# Fitting a helical minibinder to an InsJ-like protein

The site on this target, the InsJ-like helix-turn-helix domain-containing protein of insertion element IS150, posed a problem of mixed chemistry. Leucines, isoleucines and valines on its helices and strands lay beside charged side chains, hydroxyls and open backbone. A binder had to cover the greasy parts without leaving buried polar groups unpaired.

Target sequence: MKIVLDLDVRIKEGILVLKTSSGRTLIFPKDHVVQKKIQMVTLAELSDMTIEEICELFNYRTRKSYYDIRRCVLQNNIEALLPKKTGPKNAPKRTPELEKRVIQLRLTTDKNMYQMTRILNQEGFPVKSRLVAQILNNYGISKKKSLQKK

Starting binder, 66 residues in three helices: MLKEFAKKLLEIYKRLVKKNGPQFLYSFLEAGELLMDASKDKEFSEEFEKEFRKFVREVIKEILKQ

Predicted complex (target, then binder):
Amino acid sequence: MKIVLDLDVRIKEGILVLKTSSGRTLIFPKDHVVQKKIQMVTLAELSDMTIEEICELFNYRTRKSYYDIRRCVLQNNIEALLPKKTGPKNAPKRTPELEKRVIQLRLTTDKNMYQMTRILNQEGFPVKSRLVAQILNNYGISKKKSLQKK
Amino acid sequence: MLKEFAKKLLEIYKRLVKKNGPQFLYSFLEAGELLMDASKDKEFSEEFEKEFRKFVREVIKEILKQ
């Protein structure tokens, strides 16, 4: 179903910027892959943009890429939306329990990444701040004072 | 009548929060507000806002349970 959206959509170097005529702006940084894919499908389903225009904007070579992503979004297959694995070949430290705890700390406290790392080590997760930052970035909840604050 | 895609989108957001925790909450809140601000279709905006507010209430309840 299509509706009229008063929305300026731009992508530059992987950064998605959505802006309304009233000045409301939302920015998705390069590593917010899941959120950007959800926004792409939302724009395609609601706006007058053609699939070809959507693919050109989001830098996909084929319509098949869009439809594969759309299928994942509509089927709630979020794991398939994540970047292809280039993470640790042997990742005993990045467990589901660690990821849940990192996300919980970000959402329930004002701790920065280094304070989170300290807390995680005190709780028995032998991790460094780089892994904590990677987890936060993969889920799009890093604390960069992005537009997500307002 | 509520748009079918809008309902699916909000259900997807709800499942994301339940499955992975509330890490998507901020971007969903901002995206929902942005969509309501950008829409020129009053009927869609009113239906979406109603379901969006209900969804936000449900997500807050889930977070508080943790």

All structures and binding changes here came from computer prediction, with nothing measured at the bench. Each variant was made from the template, the best design up to that point, and compared with it.

## The second helix and its surroundings

The first variant had glutamate in place of Arg15 and glutamine in place of Leu35, and was predicted to diminish binding. Arg15 had rested against the target's Asn76, and Leu35 against its Leu5 and Leu46. The variant could not be placed reliably, so either the charge reversal or an amide among leucines may have been responsible.

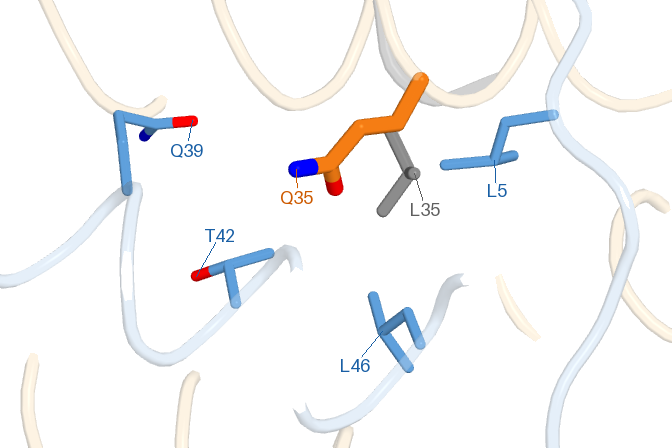
Glutamine in place of Leu35 near target Leu5, Gln39, Thr42 and Leu46, with the old side chain gray, the new one orange and target residues blue. Throughout, dashed lines are the polar contacts of just the one model drawn; only those that persist from model to model count as bonds in the text.

Leucine in place of Glu30, with methionine in place of Lys40, was expected to hurt. Glu30 had formed a salt bridge with target Arg24, and Lys40 another with target Asp6. Uncharged replacements could keep neither, a plausible cost, although the resulting pose was uncertain.

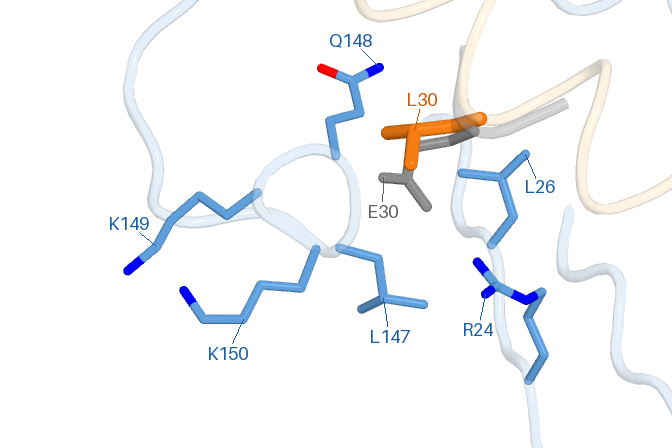
Leucine in place of Glu30, overlaid on the template's pose, with target residues including Arg24 and Leu26.

With tryptophan in place of Ile12 and tyrosine in place of Leu34, the design was less likely to bind, by the model. Ile12, on the first helix, had met the target's Val73 and Leu74, while Leu34 had nestled among its Leu7, Leu18, Thr20 and Arg24. Either ring may have been too bulky, but there was no dependable pose to check.

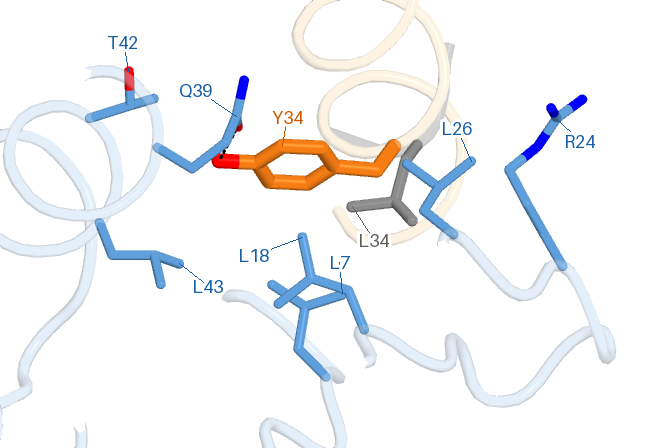
Tyrosine in place of Leu34 among target Leu7, Leu18, Arg24 and Leu26.

Serine in place of Leu35 and valine in place of Ser39 were together expected to reduce affinity. Ser39, in the loop after the second helix, had only grazed target Ile3, Val4 and Leu5. The new contacts were unresolved, but a small polar serine at 35 would presumably have left the target's leucines poorly covered.

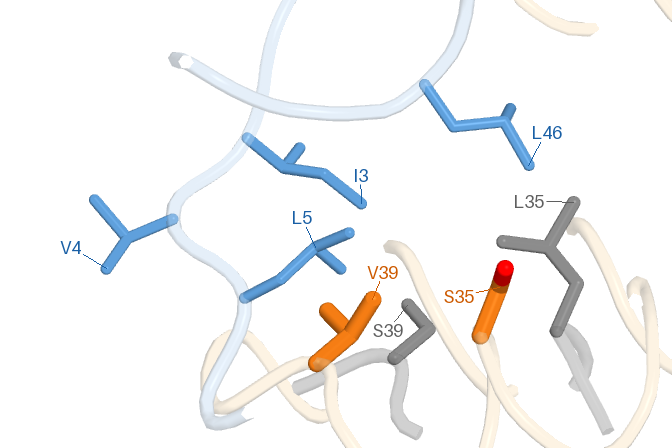
Serine in place of Leu35 and valine in place of Ser39, beside target Ile3, Val4, Leu5 and Leu46.

Methionine in place of Leu16, with tyrosine in place of Phe24, left predicted binding about the same, and the template stayed. Leu16 had leaned on target Ile38 and Ile78, and Phe24 on target Val34 and Gln35. Their replacements merely brushed Ile78 and Gln35 respectively, and the contacts did not explain why this cost so little.

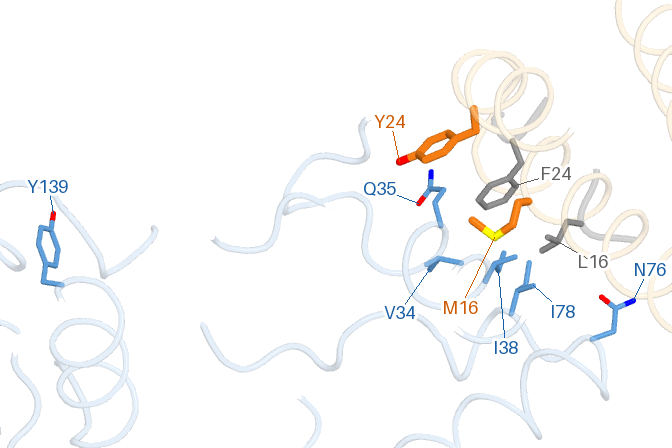
Tyrosine in place of Phe24 and methionine in place of Leu16, near target Val34, Gln35, Ile38 and Ile78.

A variant with glutamine in place of Leu34 and phenylalanine in place of Lys40 was expected to be a weaker binder. Its position on the target was unclear. Glutamine brought an amide to a largely nonpolar seat, and phenylalanine could not pair with target Asp6, so either could have mattered.

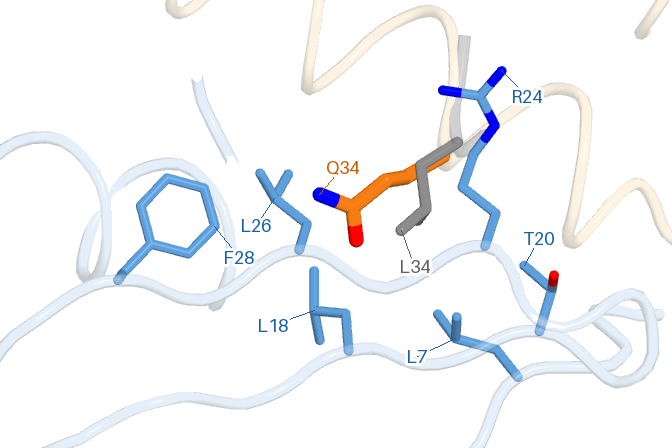
Glutamine in place of Leu34, overlaid on the template's pose, with target Leu7, Leu18, Thr20 and Arg24.

## The amino terminus and the target's helical face

Isoleucine in place of Leu2, with leucine in place of Ile12, was predicted to boost binding. Leu2 had made no lasting contact, whereas Ile2 reached the target's Met1 and Ile3. Leu12 kept target Val73 and traded Leu74 for Ile38. Moving a side chain's branch point changes its reach without changing its greasiness, and that may have improved the fit at either position. This variant became the template.

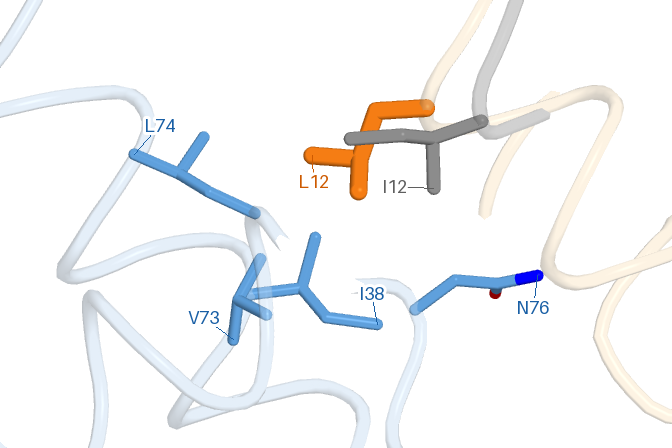
Leucine in place of Ile12 among target Ile38, Val73, Leu74 and Asn76.

Serine in place of Met1 and tryptophan in place of Phe24 were expected to enhance affinity greatly. Ser1 gained only a glancing contact with the target's own Met1. Trp24 kept target Val34 and Gln35 and extended to Leu82, which binder Leu16 now met as well. The binder's Tyr13 also gained a hydrogen bond to target Gln39, and its Arg15 one to the backbone of target Asn76. The broader ring seemed the likelier cause, though it was not tested alone. Both changes entered the template.

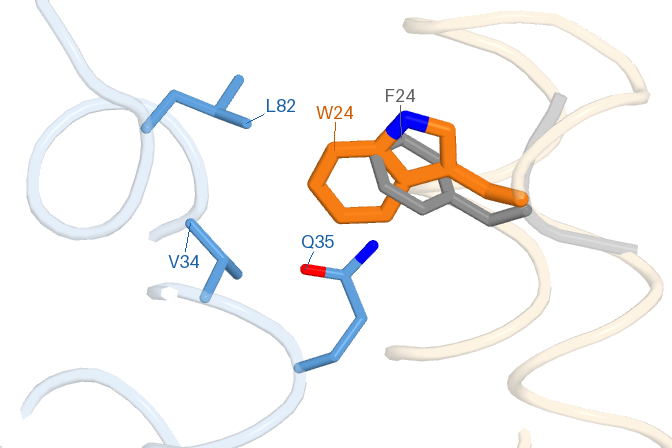
Tryptophan in place of Phe24 with target Val34, Gln35 and Leu82, the old binder overlaid on the new pose.

## The middle of the second helix and the Ile78 edge

Threonine in place of Ala31, with phenylalanine in place of Leu35, was predicted to diminish binding sharply. Ala31 had scarcely met target Leu26 and Gln39, and Thr31 now hydrogen-bonded to Gln39. Phe35 spread from target Leu46 to Leu5, Leu7, Thr42 and Leu43. Yet the first helix lost its hydrogen bond to target Asn76 and contacts with Ile78 and Leu82, as though the added bulk had shifted the binder.

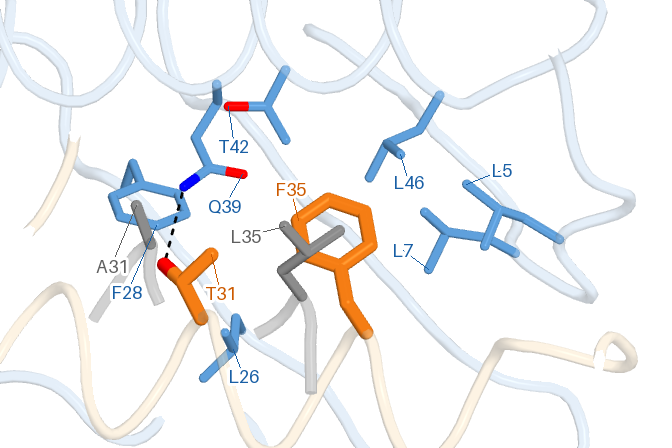
Phenylalanine in place of Leu35 and threonine in place of Ala31, with target Leu5, Leu7, Leu26, Gln39, Thr42 and Leu46.

Valine in place of Ala6 and serine in place of Arg15 made no clear difference to predicted affinity, and neither was kept. Position 6 stayed clear of the target. Like the arginine, Ser15 hydrogen-bonded to target Asn76 and touched Ile78, suggesting that a positive charge was dispensable there. Binder Tyr13 lost its bond to target Gln39, while some packing was gained elsewhere.

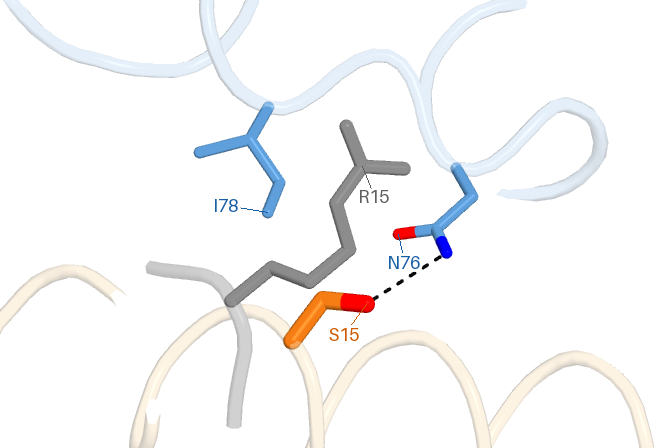
Serine in place of Arg15 beside target Asn76 and Ile78.

Arginine in place of Lys19, with isoleucine in place of Glu47, was expected to help. Arg19 retained the lysine's contacts with target Ile78 and Leu82 and added a salt bridge to Glu79, which the lysine had made in the starting design but no longer did. Arginine's longer reach may have suited this edge, although Ile47, off the interface like Glu47 before it, could have acted through the third helix. Binder Trp24 let go of target Leu82, and binder Tyr26 of target Tyr139 and Gly140. The pair was carried forward into the template.

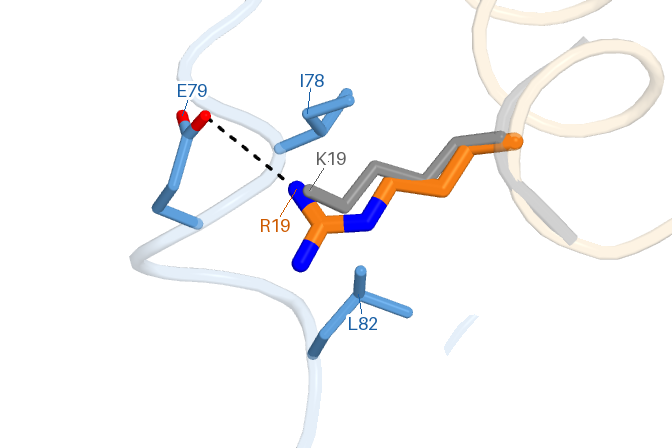
Arginine in place of Lys19 with target Ile78, Glu79 and Leu82.

## Around binder positions 31 and 35

Serine in place of Arg15, now with threonine in place of Ala31, made the design far less likely to bind, by the model. Ser15 still bonded to target Asn76 and Thr31 again bonded to Gln39, but binder Phe28 lost target Gln35 and Ile38. Since Ser15 had been tolerated on the previous template, suspicion fell on the branched threonine crowding a space suited to alanine.

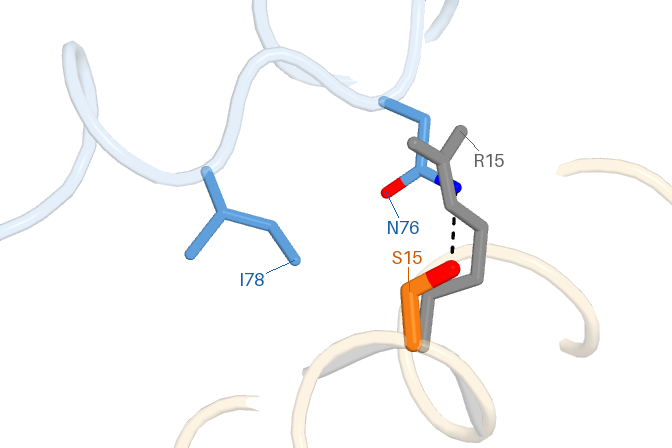
Serine in place of Arg15 near target Asn76 and Ile78, the old binder overlaid on the new pose.

Threonine in place of Ala31 and phenylalanine in place of Leu35, repeated on this template, were expected to hurt badly. Both made the same contacts as before. This time binder Phe28 came away from target Gln35 and Ile38, and binder Tyr13 lost its bond to Gln39, perhaps because Thr31 competed for that partner.

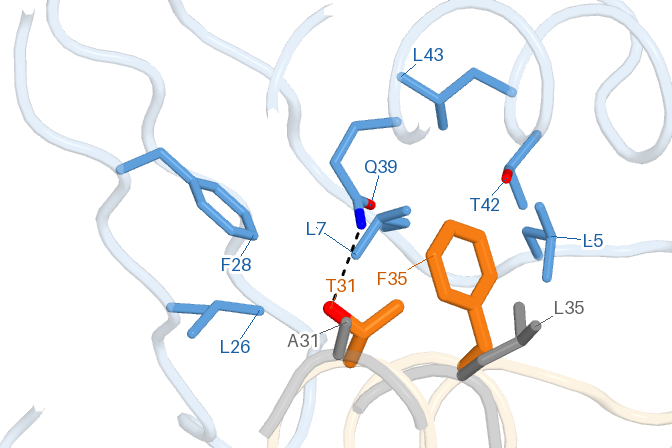
Phenylalanine in place of Leu35 and threonine in place of Ala31 near target Leu5, Leu7, Gln39 and Thr42, the old binder overlaid on the new pose.

Isoleucine in place of Leu35, with glutamate in place of Ala38, was expected to give a much weaker binder. Leu35 had covered target Leu46, while Ala38 had sat against target Leu7 and shared a backbone hydrogen bond with Asp6. No trustworthy pose emerged. A large acidic group so near Asp6 was a plausible problem, as was isoleucine's different shape.

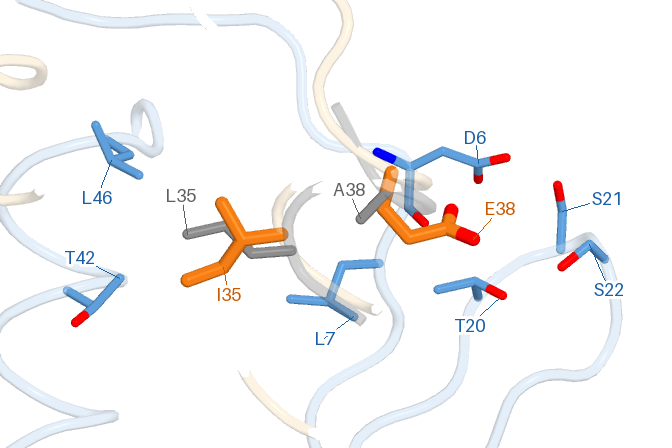
Glutamate in place of Ala38 and isoleucine in place of Leu35, overlaid on the template's pose, with target Asp6, Leu7, Thr20 and Leu46.

A steep fall in predicted affinity followed glutamate in place of Tyr13 and phenylalanine in place of Leu35. Glu13 gave up the hydrogen bond to target Gln39 and only skimmed Ile38. Phe35 left target Leu46 for Leu5, Leu7, Thr42 and Leu43, and binder Phe28 lost target Gln35. The two changes' effects could not be separated.

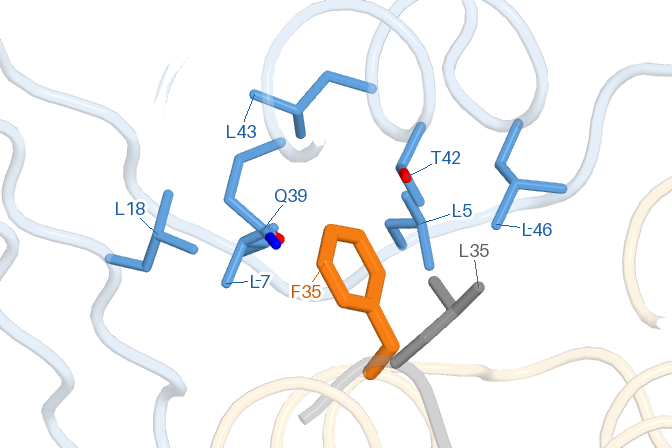
Phenylalanine in place of Leu35 among target Leu5, Leu7, Leu18, Thr42, Leu43 and Leu46.

Isoleucine in place of Val17, again with phenylalanine in place of Leu35, was predicted to diminish binding severely. Position 17 made no consistent target contact before or after, while Phe35 again abandoned target Leu46 for the same neighbours. With so mild a companion change, this was the strongest hint that the ring itself fitted poorly, despite touching more of the target.

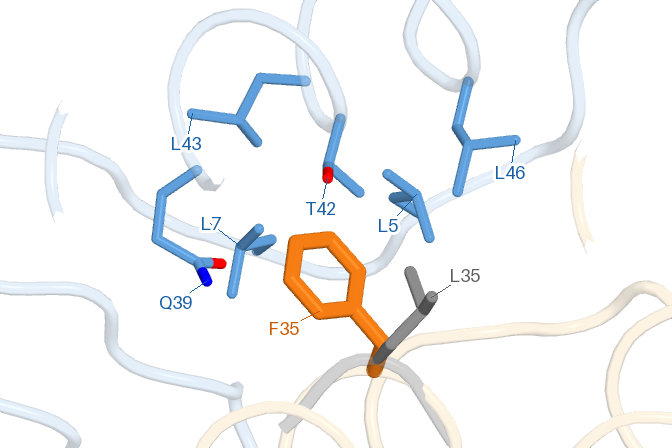
Phenylalanine in place of Leu35 with target Leu5, Leu7, Thr42, Leu43 and Leu46, the old binder overlaid on the new pose.

## Away from the contact surface

Leucine in place of Lys18 and lysine in place of Arg53 were expected neither to help nor to hurt, and were not kept. Neither position engaged the target before or after. Binder Tyr13 lost its bond to target Gln39 here too, which suggested that this bond was not essential.

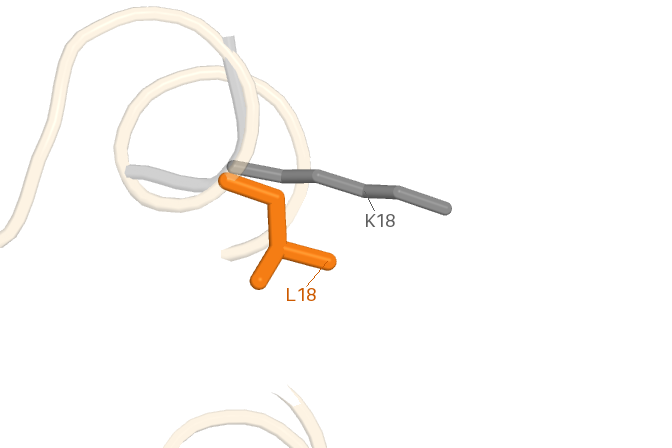
Leucine in place of Lys18, the old binder overlaid on the new pose, with no target residue close enough to draw.

## The whole interface

The best design carried Ser1, Ile2, Leu12, Arg19, Trp24 and Ile47. It was predicted to bind far better than the starting design, with a confidently modelled interface.

Its sequence: SIKEFAKKLLELYKRLVKRNGPQWLYSFLEAGELLMDASKDKEFSEIFEKEFRKFVREVIKEILKQ

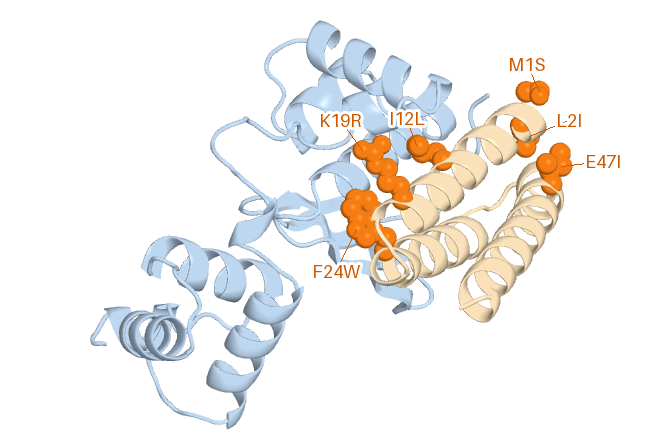
The whole final complex, with the target pale blue, the binder pale orange and side chains that differ from the start as orange spheres.

On the target's helices, the predictions favored nonpolar cover: binder Phe5 across Thr42, Leu46 and Leu74, Leu12 between Ile38 and Val73, Leu16 on Ile78 and Leu82, and the aromatic Trp24 and Phe28 around Gln35. Along its strands and amino terminus, they favored keeping binder Leu34 against Leu7 and Leu18, with Leu35 and Phe44 on nearby Leu46.

The preferred polar pairings joined binder Arg19 to target Glu79, Glu30 to Arg24, Lys40 to Asp6, and Asp37 to Thr20 and Ser22. Binder position 15 seemed content with a long or short hydrogen-bond donor for target Asn76.

Because changes came in pairs, the warnings are inferences. The predictions favored small residues at binder positions 31 and 38 and leucine at 34 and 35, avoiding polar, aromatic or differently branched substitutes. They also argued against very bulky residues at 12 and against removing the charges at 30 and 40. Extra contacts in the middle of the second helix came with weaker predicted binding, so a close fit there appeared to matter more than a larger footprint.